# Substitutions in a nanobody against a bacterial acetyltransferase

The target is a ribosomal protein N-acetylase from the Terrabacteria group: MSCVLETIRLQLRSCQIEDVQIVHMLWINDCIRYFLFDNRVISLDEAQSFVEDSLANFEQHGYGIWLVFERGNDSLVGFAGFLPSQQGTPSLIYGIHPDRWGCGYATEAASAVLNYALENLALSKVRADVDEPNVASVRVLEKLRMRRIGDAIVNGHPLIYFERSRSEESINS

The starting binder is a 115-residue nanobody: QLQLVESGGGLVQAGGSMRLSCAASRNINFKEMGWHRQAPGKQRELVAKILDDIPYYADSVKGRFTISRDNTKNTVYLQMNSLKVEDTAVYYCAAFFGRPPFEYWGQGTQVTVSS

Here is the predicted structure of the unmutated complex.
Amino acid sequence: MSCVLETIRLQLRSCQIEDVQIVHMLWINDCIRYFLFDNRVISLDEAQSFVEDSLANFEQHGYGIWLVFERGNDSLVGFAGFLPSQQGTPSLIYGIHPDRWGCGYATEAASAVLNYALENLALSKVRADVDEPNVASVRVLEKLRMRRIGDAIVNGHPLIYFERSRSEESINS
Amino acid sequence: QLQLVESGGGLVQAGGSMRLSCAASRNINFKEMGWHRQAPGKQRELVAKILDDIPYYADSVKGRFTISRDNTKNTVYLQMNSLKVEDTAVYYCAAFFGRPPFEYWGQGTQVTVSS
Repeated sequence: MSCVLETIRLQLRSCQIEDVQIVHMLWINDCIRYFLFDNRVISLDEAQSFVEDSLANFEQHGYGIWLVFERGNDSLVGFAGFLPSQQGTPSLIYGIHPDRWGCGYATEAASAVLNYALENLALSKVRADVDEPNVASVRVLEKLRMRRIGDAIVNGHPLIYFERSRSEESINS
Repeated sequence: QLQLVESGGGLVQAGGSMRLSCAASRNINFKEMGWHRQAPGKQRELVAKILDDIPYYADSVKGRFTISRDNTKNTVYLQMNSLKVEDTAVYYCAAFFGRPPFEYWGQGTQVTVSS
């Protein structure tokens, strides 16, 4: 069953098994795969496996991977969503096709899935990890009011960890 | 949904040996596969992992446990020798595609070491 979110400029819909080739094409793009997959070129079978996991995650948790389209013309913009973790706090992921950079789409798409997770699914918190050199992604997480909670070196990569809780608010004036 | 299926747990006497197996249900080239354990009332801890064909071990098991991997079967093994009562725990298989968000966990298998 498809899950659809809308923003001012975007429509996000849950990826379906029919989307495997689109997801694969997006995820092997040089700019996207560089941080998402440590520059690996994933196979079509691997993309299919990730889409199948997303379908199961939507069934079990109400979240997964959304494909992001521009409203009105259905042009692919990117993806956004969550992966579950063993600790129970889902991890935000997103990526925008490089031809669509500079338009605020990353923040808009990630904000939509974040609000859905915290408000509609009533999750207590979500996390994100980002490679330290990925300055653009760090800025998106800061715009989403996620708080830096730590860092680590994982498989030689410096990562920064962010978190946002449902009840977090701006500091009172 | 991708599944990691553990086998080989059970009851064993201290000083004995046991071999755990974990097979992935899909053909995925995981960068890391390994074993974690959780004793009652304790946090889950790393036991051993293989990352890019290089094994790593927790200090508490070095010299006693051996991890190996058969990439053609997407299976990881843990050979546990000279078992101690403190090795009693639920052992979980874990596999990671390359970075934390792409992680998979088995349901766990009980290992009980009696004195």

All structures and binding outcomes here are computed predictions, not experimental measurements. Residues are numbered sequentially along each chain, not by an antibody scheme.

## The site

The target presents a hydrophobic patch, including Leu36, Phe37, Phe50 and Leu83, with the acidic Asp38, Glu46, Glu52, Asp53, Asp129 and Asp131 nearby. The binder covers the patch with CDR3, while its CDR1 and N-terminus meet the helical surface running from target Glu46 to Gln60.

Each mutant is compared with the baseline, the best design so far. Substitutions are always in the binder.

## R99K

When R99K is introduced into the starting design, predicted binding holds steady. Arg99, in CDR3, hydrogen-bonds to the backbone of target Phe35 and forms salt bridges with Asp129 and Asp131. Lysine keeps the positive charge and these contacts, except for the Asp129 bridge, which therefore appears dispensable. The baseline is unchanged.

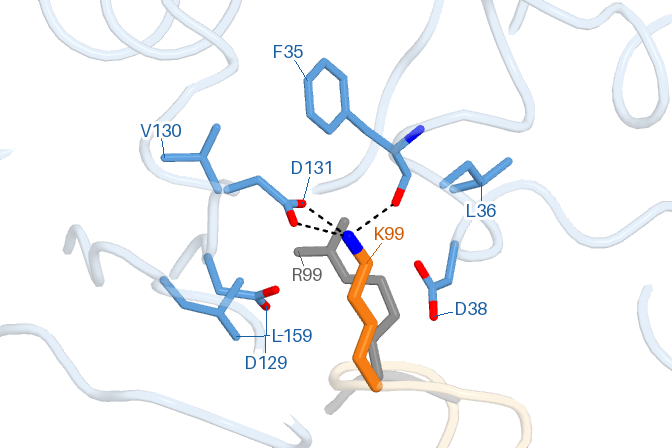
R99K beside target Phe35, Asp129 and Asp131, with the old side chain in gray, the new in orange and target residues in blue. Dashes in these pictures mark polar contacts in a single prediction; the text goes by what most predictions agree on, which may be fewer bonds.

## I28S

I28S is predicted to harm binding. In CDR1, Ile28 rests against target Ser49, whereas the smaller, polar serine only grazes target Glu46. Other contacts go too, including those of binder Gln1 with target Ala56 and binder Phe97 with target Ile42. The bulk of isoleucine may help seat the loop, and it stays.

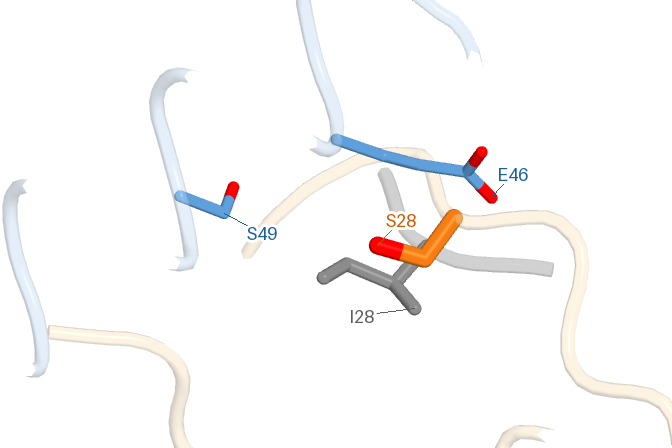
I28S with target Glu46 and Ser49.

## Y104R

For Y104R, the model expects binding to fall. Tyr104, in CDR3, hydrogen-bonds to target Asp53. Arginine could in principle pair with that carboxylate, but the mutant cannot be placed reliably on the target, so there are no new contacts to interpret. Tyrosine is retained.

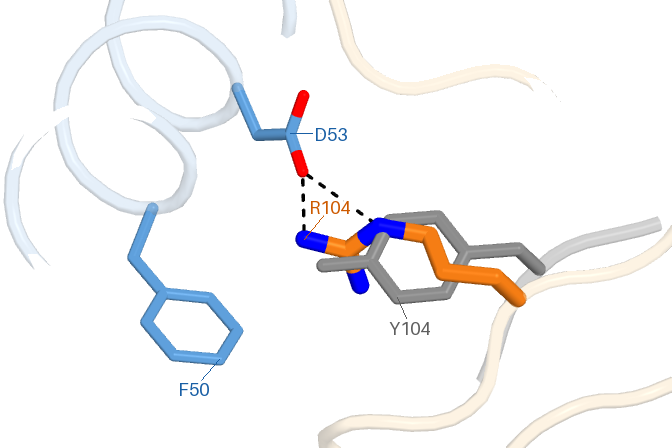
Y104R with target Phe50 and Asp53.

## R99M

The R99M mutant is predicted to engage the target about as strongly as the baseline. Methionine gives up arginine's salt bridges and hydrogen bond, lying instead against target Asp38, His157 and Leu159. Packing by a long, flexible side chain seems able to replace charge here. With no clear gain, Arg99 remains.

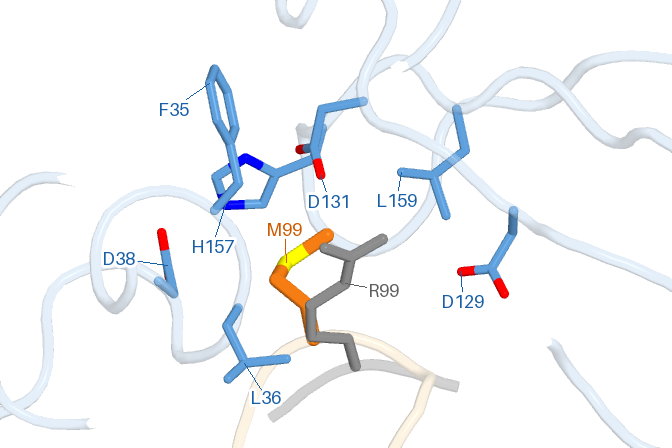
R99M among target Asp38, Asp129, Asp131, His157 and Leu159.

## N29H

With N29H in the baseline, modelled binding stays level. This CDR1 position hydrogen-bonds to target Arg40 and Glu46 through its backbone, which histidine can do as well as asparagine. The ring adds packing against Arg40, perhaps offset by the loss of hydrogen bonds from binder Arg26 to target Ser49 and binder Glu103 to target Gln86. The substitution is not kept.

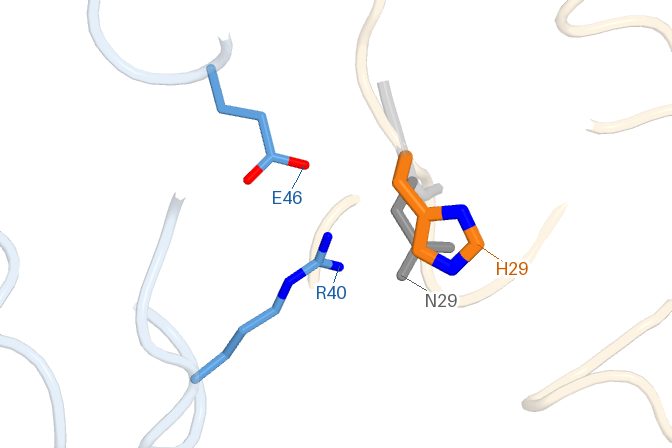
N29H with target Arg40 and Glu46.

## P100Y

For predicted binding, P100Y is of little consequence. Pro100, in CDR3, touches target Val154 and Leu159; tyrosine instead lies against target Asp129 and hydrogen-bonds to its backbone. Binder Arg99 gains a salt bridge to target Asp38, while binder Arg26 loses its bridge to target Asp53. The changes may roughly cancel, and proline stays.

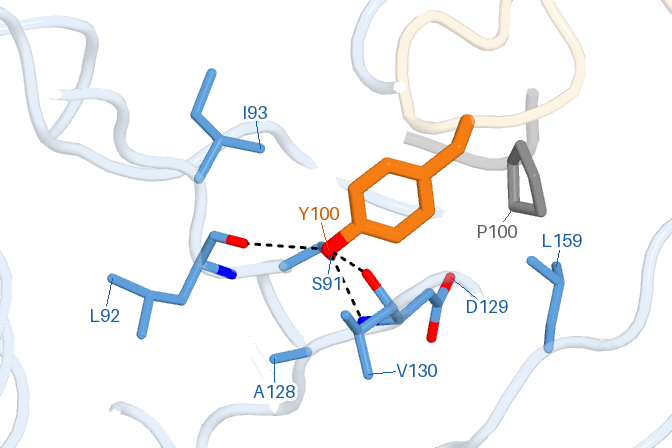
P100Y near target Ile93, Asp129 and Leu159.

## N29G

For N29G, binding is expected to rise. Glycine makes the same backbone hydrogen bonds to target Arg40 and Glu46 as asparagine, so the contacts alone do not explain the gain. Glycine can adopt backbone angles that are costly for other residues, and may let the loop form these bonds with less strain. N29G enters the baseline.

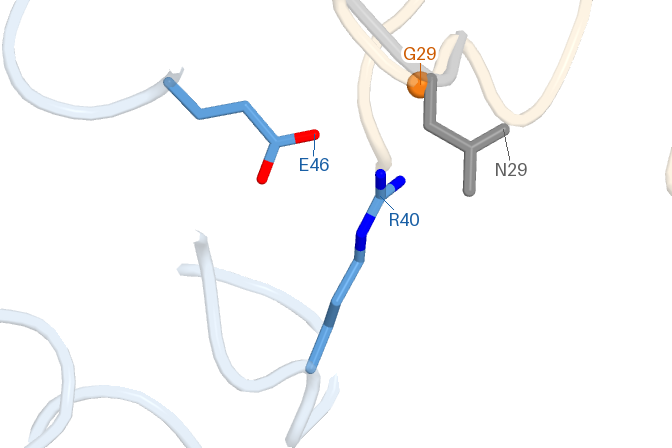
N29G with target Arg40 and Glu46.

## F97I

The F97I mutant is modelled as binding about as well as the new baseline. Phe97, in CDR3, nestles among target Phe37, Arg40, Ile42, Glu46 and Phe50, with a hydrogen bond from its backbone to Arg40. Isoleucine retains only the Phe50 contact. Binder Pro100, however, now meets target Leu36 and Phe37, which may compensate. The baseline keeps phenylalanine.

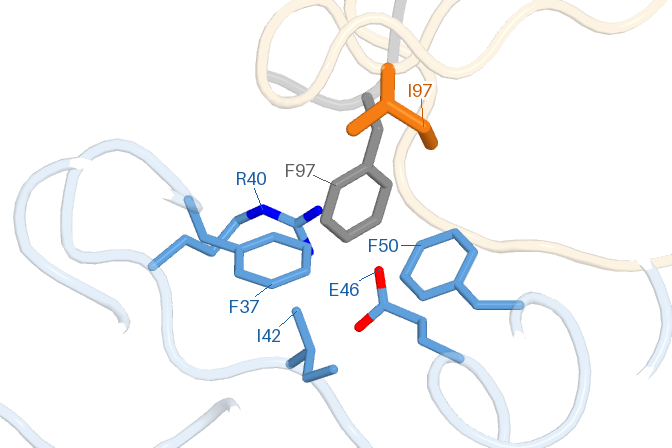
F97I among target Phe37, Arg40, Ile42, Glu46 and Phe50.

## F97L

When F97L is introduced, predicted binding declines sharply. The broadly packed aromatic ring is gone, and no dependable arrangement of the complex emerges. Leucine and isoleucine are hydrophobic isomers, so size and hydrophobicity cannot account for their different outcomes; the position of the branch may matter. F97L is discarded.

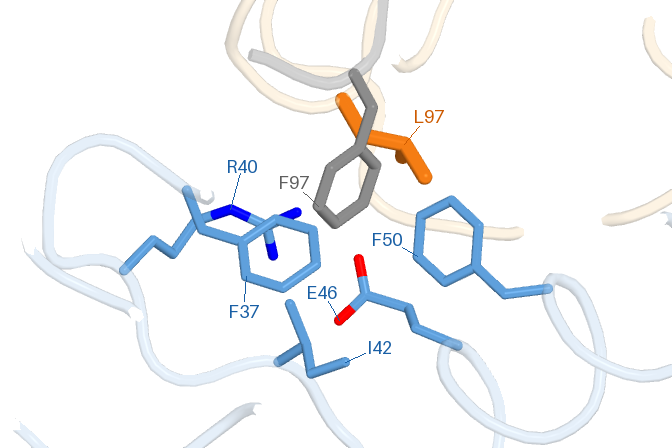
F97L with target Phe37, Arg40, Ile42, Glu46 and Phe50.

## L51V

L51V makes little difference to computed binding. Leu51, in CDR2, leans on target Asn155, which the shorter valine scarcely reaches. A hydrophobic contact with this polar loop residue probably contributes little. The baseline stands.

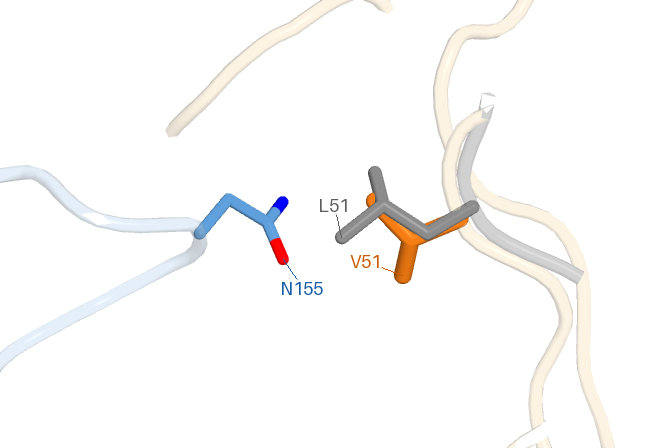
L51V beside target Asn155.

## Y104N

For Y104N, the model expects binding to fall steeply. Asparagine can donate a hydrogen bond, as Tyr104 does to target Asp53, but it is much shorter and has no ring. The mutant's placement is too uncertain to show what happens. Since arginine also fares poorly, tyrosine's shape plausibly matters along with its hydroxyl, and Tyr104 stays.

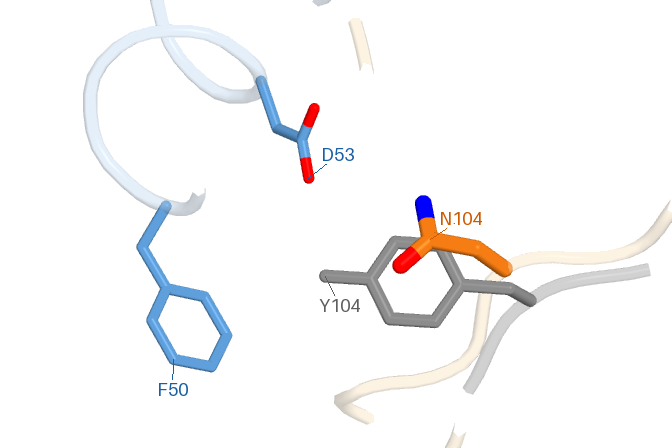
Y104N with target Phe50 and Asp53.

## L51E

The L51E mutant is expected to hold the target about as firmly as the baseline. Like valine, glutamate makes only glancing contact with target Asn155, where leucine packs. Tolerance of both a smaller and a charged side chain suggests a peripheral position. L51E is not carried forward.

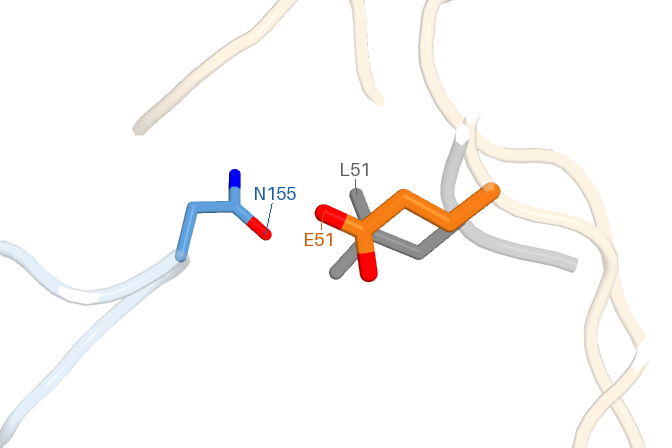
L51E beside target Asn155.

## G29I

On introducing G29I, predicted binding declines. Isoleucine keeps glycine's backbone hydrogen bond to target Arg40 but loses that to Glu46, and binder Arg26 no longer hydrogen-bonds to target Ser49. A β-branched side chain restricts the backbone, so this fits the idea that the loop benefits from freedom here. Gly29 remains.

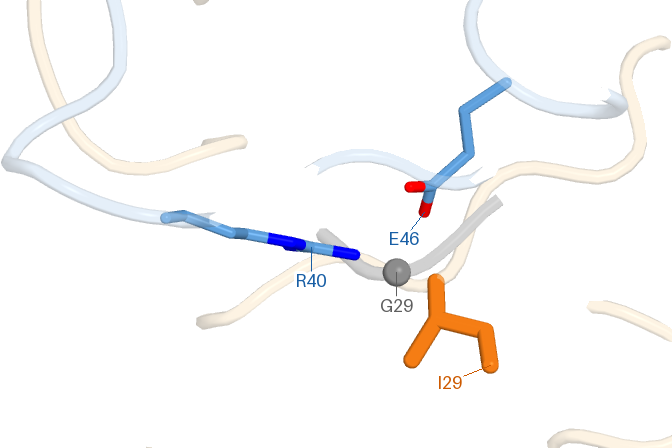
G29I with target Arg40 and Glu46.

## P100S

P100S is essentially neutral for modelled binding. Serine gives up proline's packing against target Val154 and Leu159 and finds no lasting partner. Elsewhere, binder Lys49 gains a hydrogen bond to target Asn155, and binder Phe102 reaches target Trp27. As with tyrosine, proline's own contacts appear replaceable. The baseline does not change.

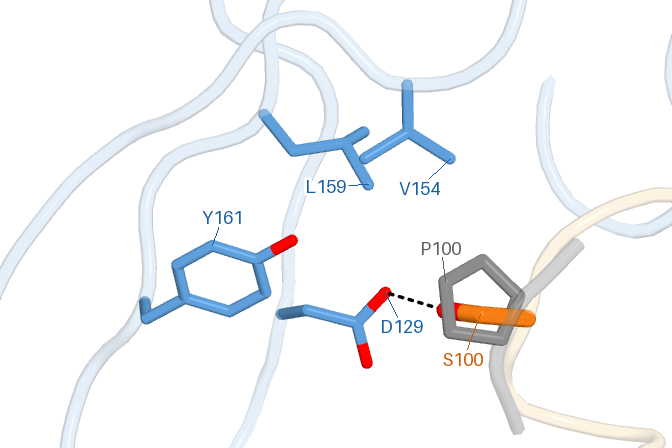
P100S near target Asp129, Val154, Leu159 and Tyr161.

## P101R

For P101R, the model expects a large rise in binding. Pro101, in CDR3, sits against target Leu83, Ile93 and Asp129, yet arginine merely brushes Leu83 and Tyr161, so its direct contacts do not explain the result.

The gains lie elsewhere: binder Glu32 and Lys49 hydrogen-bond to target Asn155, and binder Phe102 meets target Trp27, although binder Arg99 loses its bond to the backbone of target Phe35. Removing proline may let CDR3 settle differently, and a positive charge may suit the acidic surroundings. Both are inferences, and some of the same contacts appear with P100S without benefit. P101R joins N29G in the baseline.

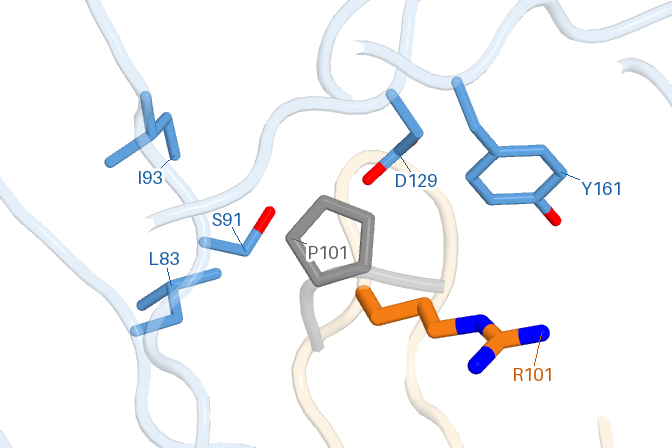
P101R among target Leu83, Ile93, Asp129 and Tyr161.

## R99N

The R99N mutant is predicted to engage the target less strongly than this baseline. Arg99 now forms a salt bridge with target Asp38, hydrogen-bonds to the backbones of Phe37 and Val154, and lies against His157. Asparagine keeps only His157 and adds a hydrogen bond to target Asp131, while binder Phe97 loses its backbone bond to target Arg40. Length may be what asparagine lacks, though lysine and methionine were tolerated in a different baseline. Arg99 is kept.

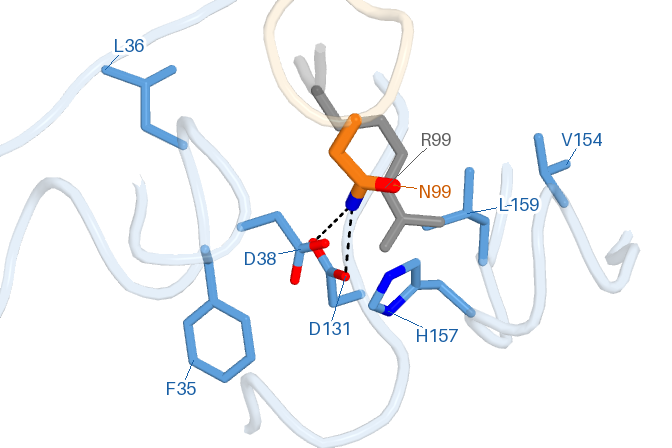
R99N near target Asp38, Asp131, Val154 and His157.

## F97L alongside P101R

When F97L is placed in the baseline carrying Arg101, predicted binding again drops sharply. This time the contacts can be read: of phenylalanine's partners, leucine retains only target Phe50. Binder Leu2 also loses its backbone hydrogen bond to target Asp53, and binder Arg26 loses some contact with target Ser49 and Glu52. Isoleucine sheds similar contacts in the earlier baseline without penalty, so these losses are at best a partial explanation. Phe97 stays.

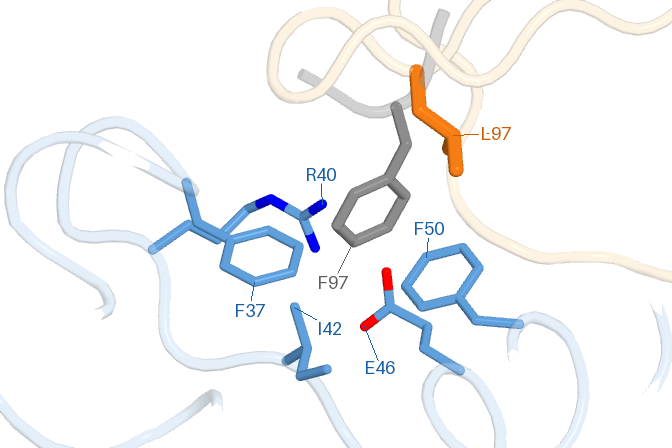
F97L surrounded by target Phe37, Arg40, Ile42, Glu46 and Phe50.

## F97Q

F97Q is very harmful to predicted binding. Glutamine touches target Phe50 and hydrogen-bonds to Glu46, but gives up Phe37, Arg40 and Ile42. The binder's N-terminus also loses contacts with target Asp53 and Ala56. A flexible amide is probably a poor replacement for a flat ring on this partly hydrophobic surface, even with a new hydrogen bond. The substitution is dropped.

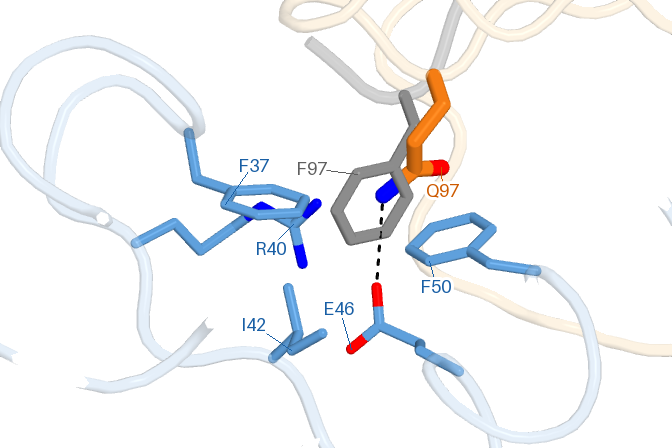
F97Q among target Phe37, Arg40, Ile42, Glu46 and Phe50.

## The final design

The best design carries N29G and P101R: QLQLVESGGGLVQAGGSMRLSCAASRNIGFKEMGWHRQAPGKQRELVAKILDDIPYYADSVKGRFTISRDNTKNTVYLQMNSLKVEDTAVYYCAAFFGRPRFEYWGQGTQVTVSS

It is predicted to bind far better than the starting nanobody, and its interface is modelled with confidence.

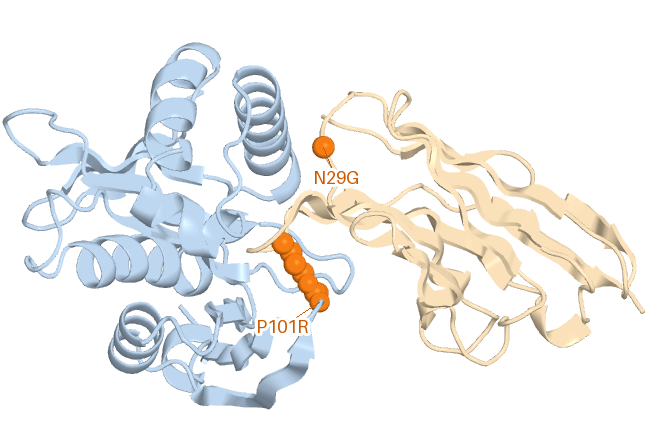
The final complex, with the target in pale blue, the binder in pale orange and the N29G and P101R positions as orange spheres.

## What this target wants from a binder

The predictions favor aromatic CDR3 residues on and beside the hydrophobic patch. Binder Phe97 spans target Phe37, Ile42 and Phe50, and binder Tyr104 hydrogen-bonds to target Asp53. Binder Phe102 also covers the patch, while binder Arg26 and Lys31 pair with nearby target acids, although no substitution tests these three positions.

In the binder's CDR1, the predictions favor isoleucine over serine at 28 and glycine at 29, where the backbone makes the bonds. In CDR3 they favor a long side chain at 99 and arginine over proline at 101, whose benefit may be indirect. Positions 51 and 100 tolerate the replacements tried.

The choices predicted to cost most are leucine or glutamine at binder position 97 and asparagine at 104. Arginine at 104, isoleucine at 29 and asparagine at 99 are also disfavored. Even at this acidic site, the predicted value of an added positive charge depends on where it sits and what it replaces.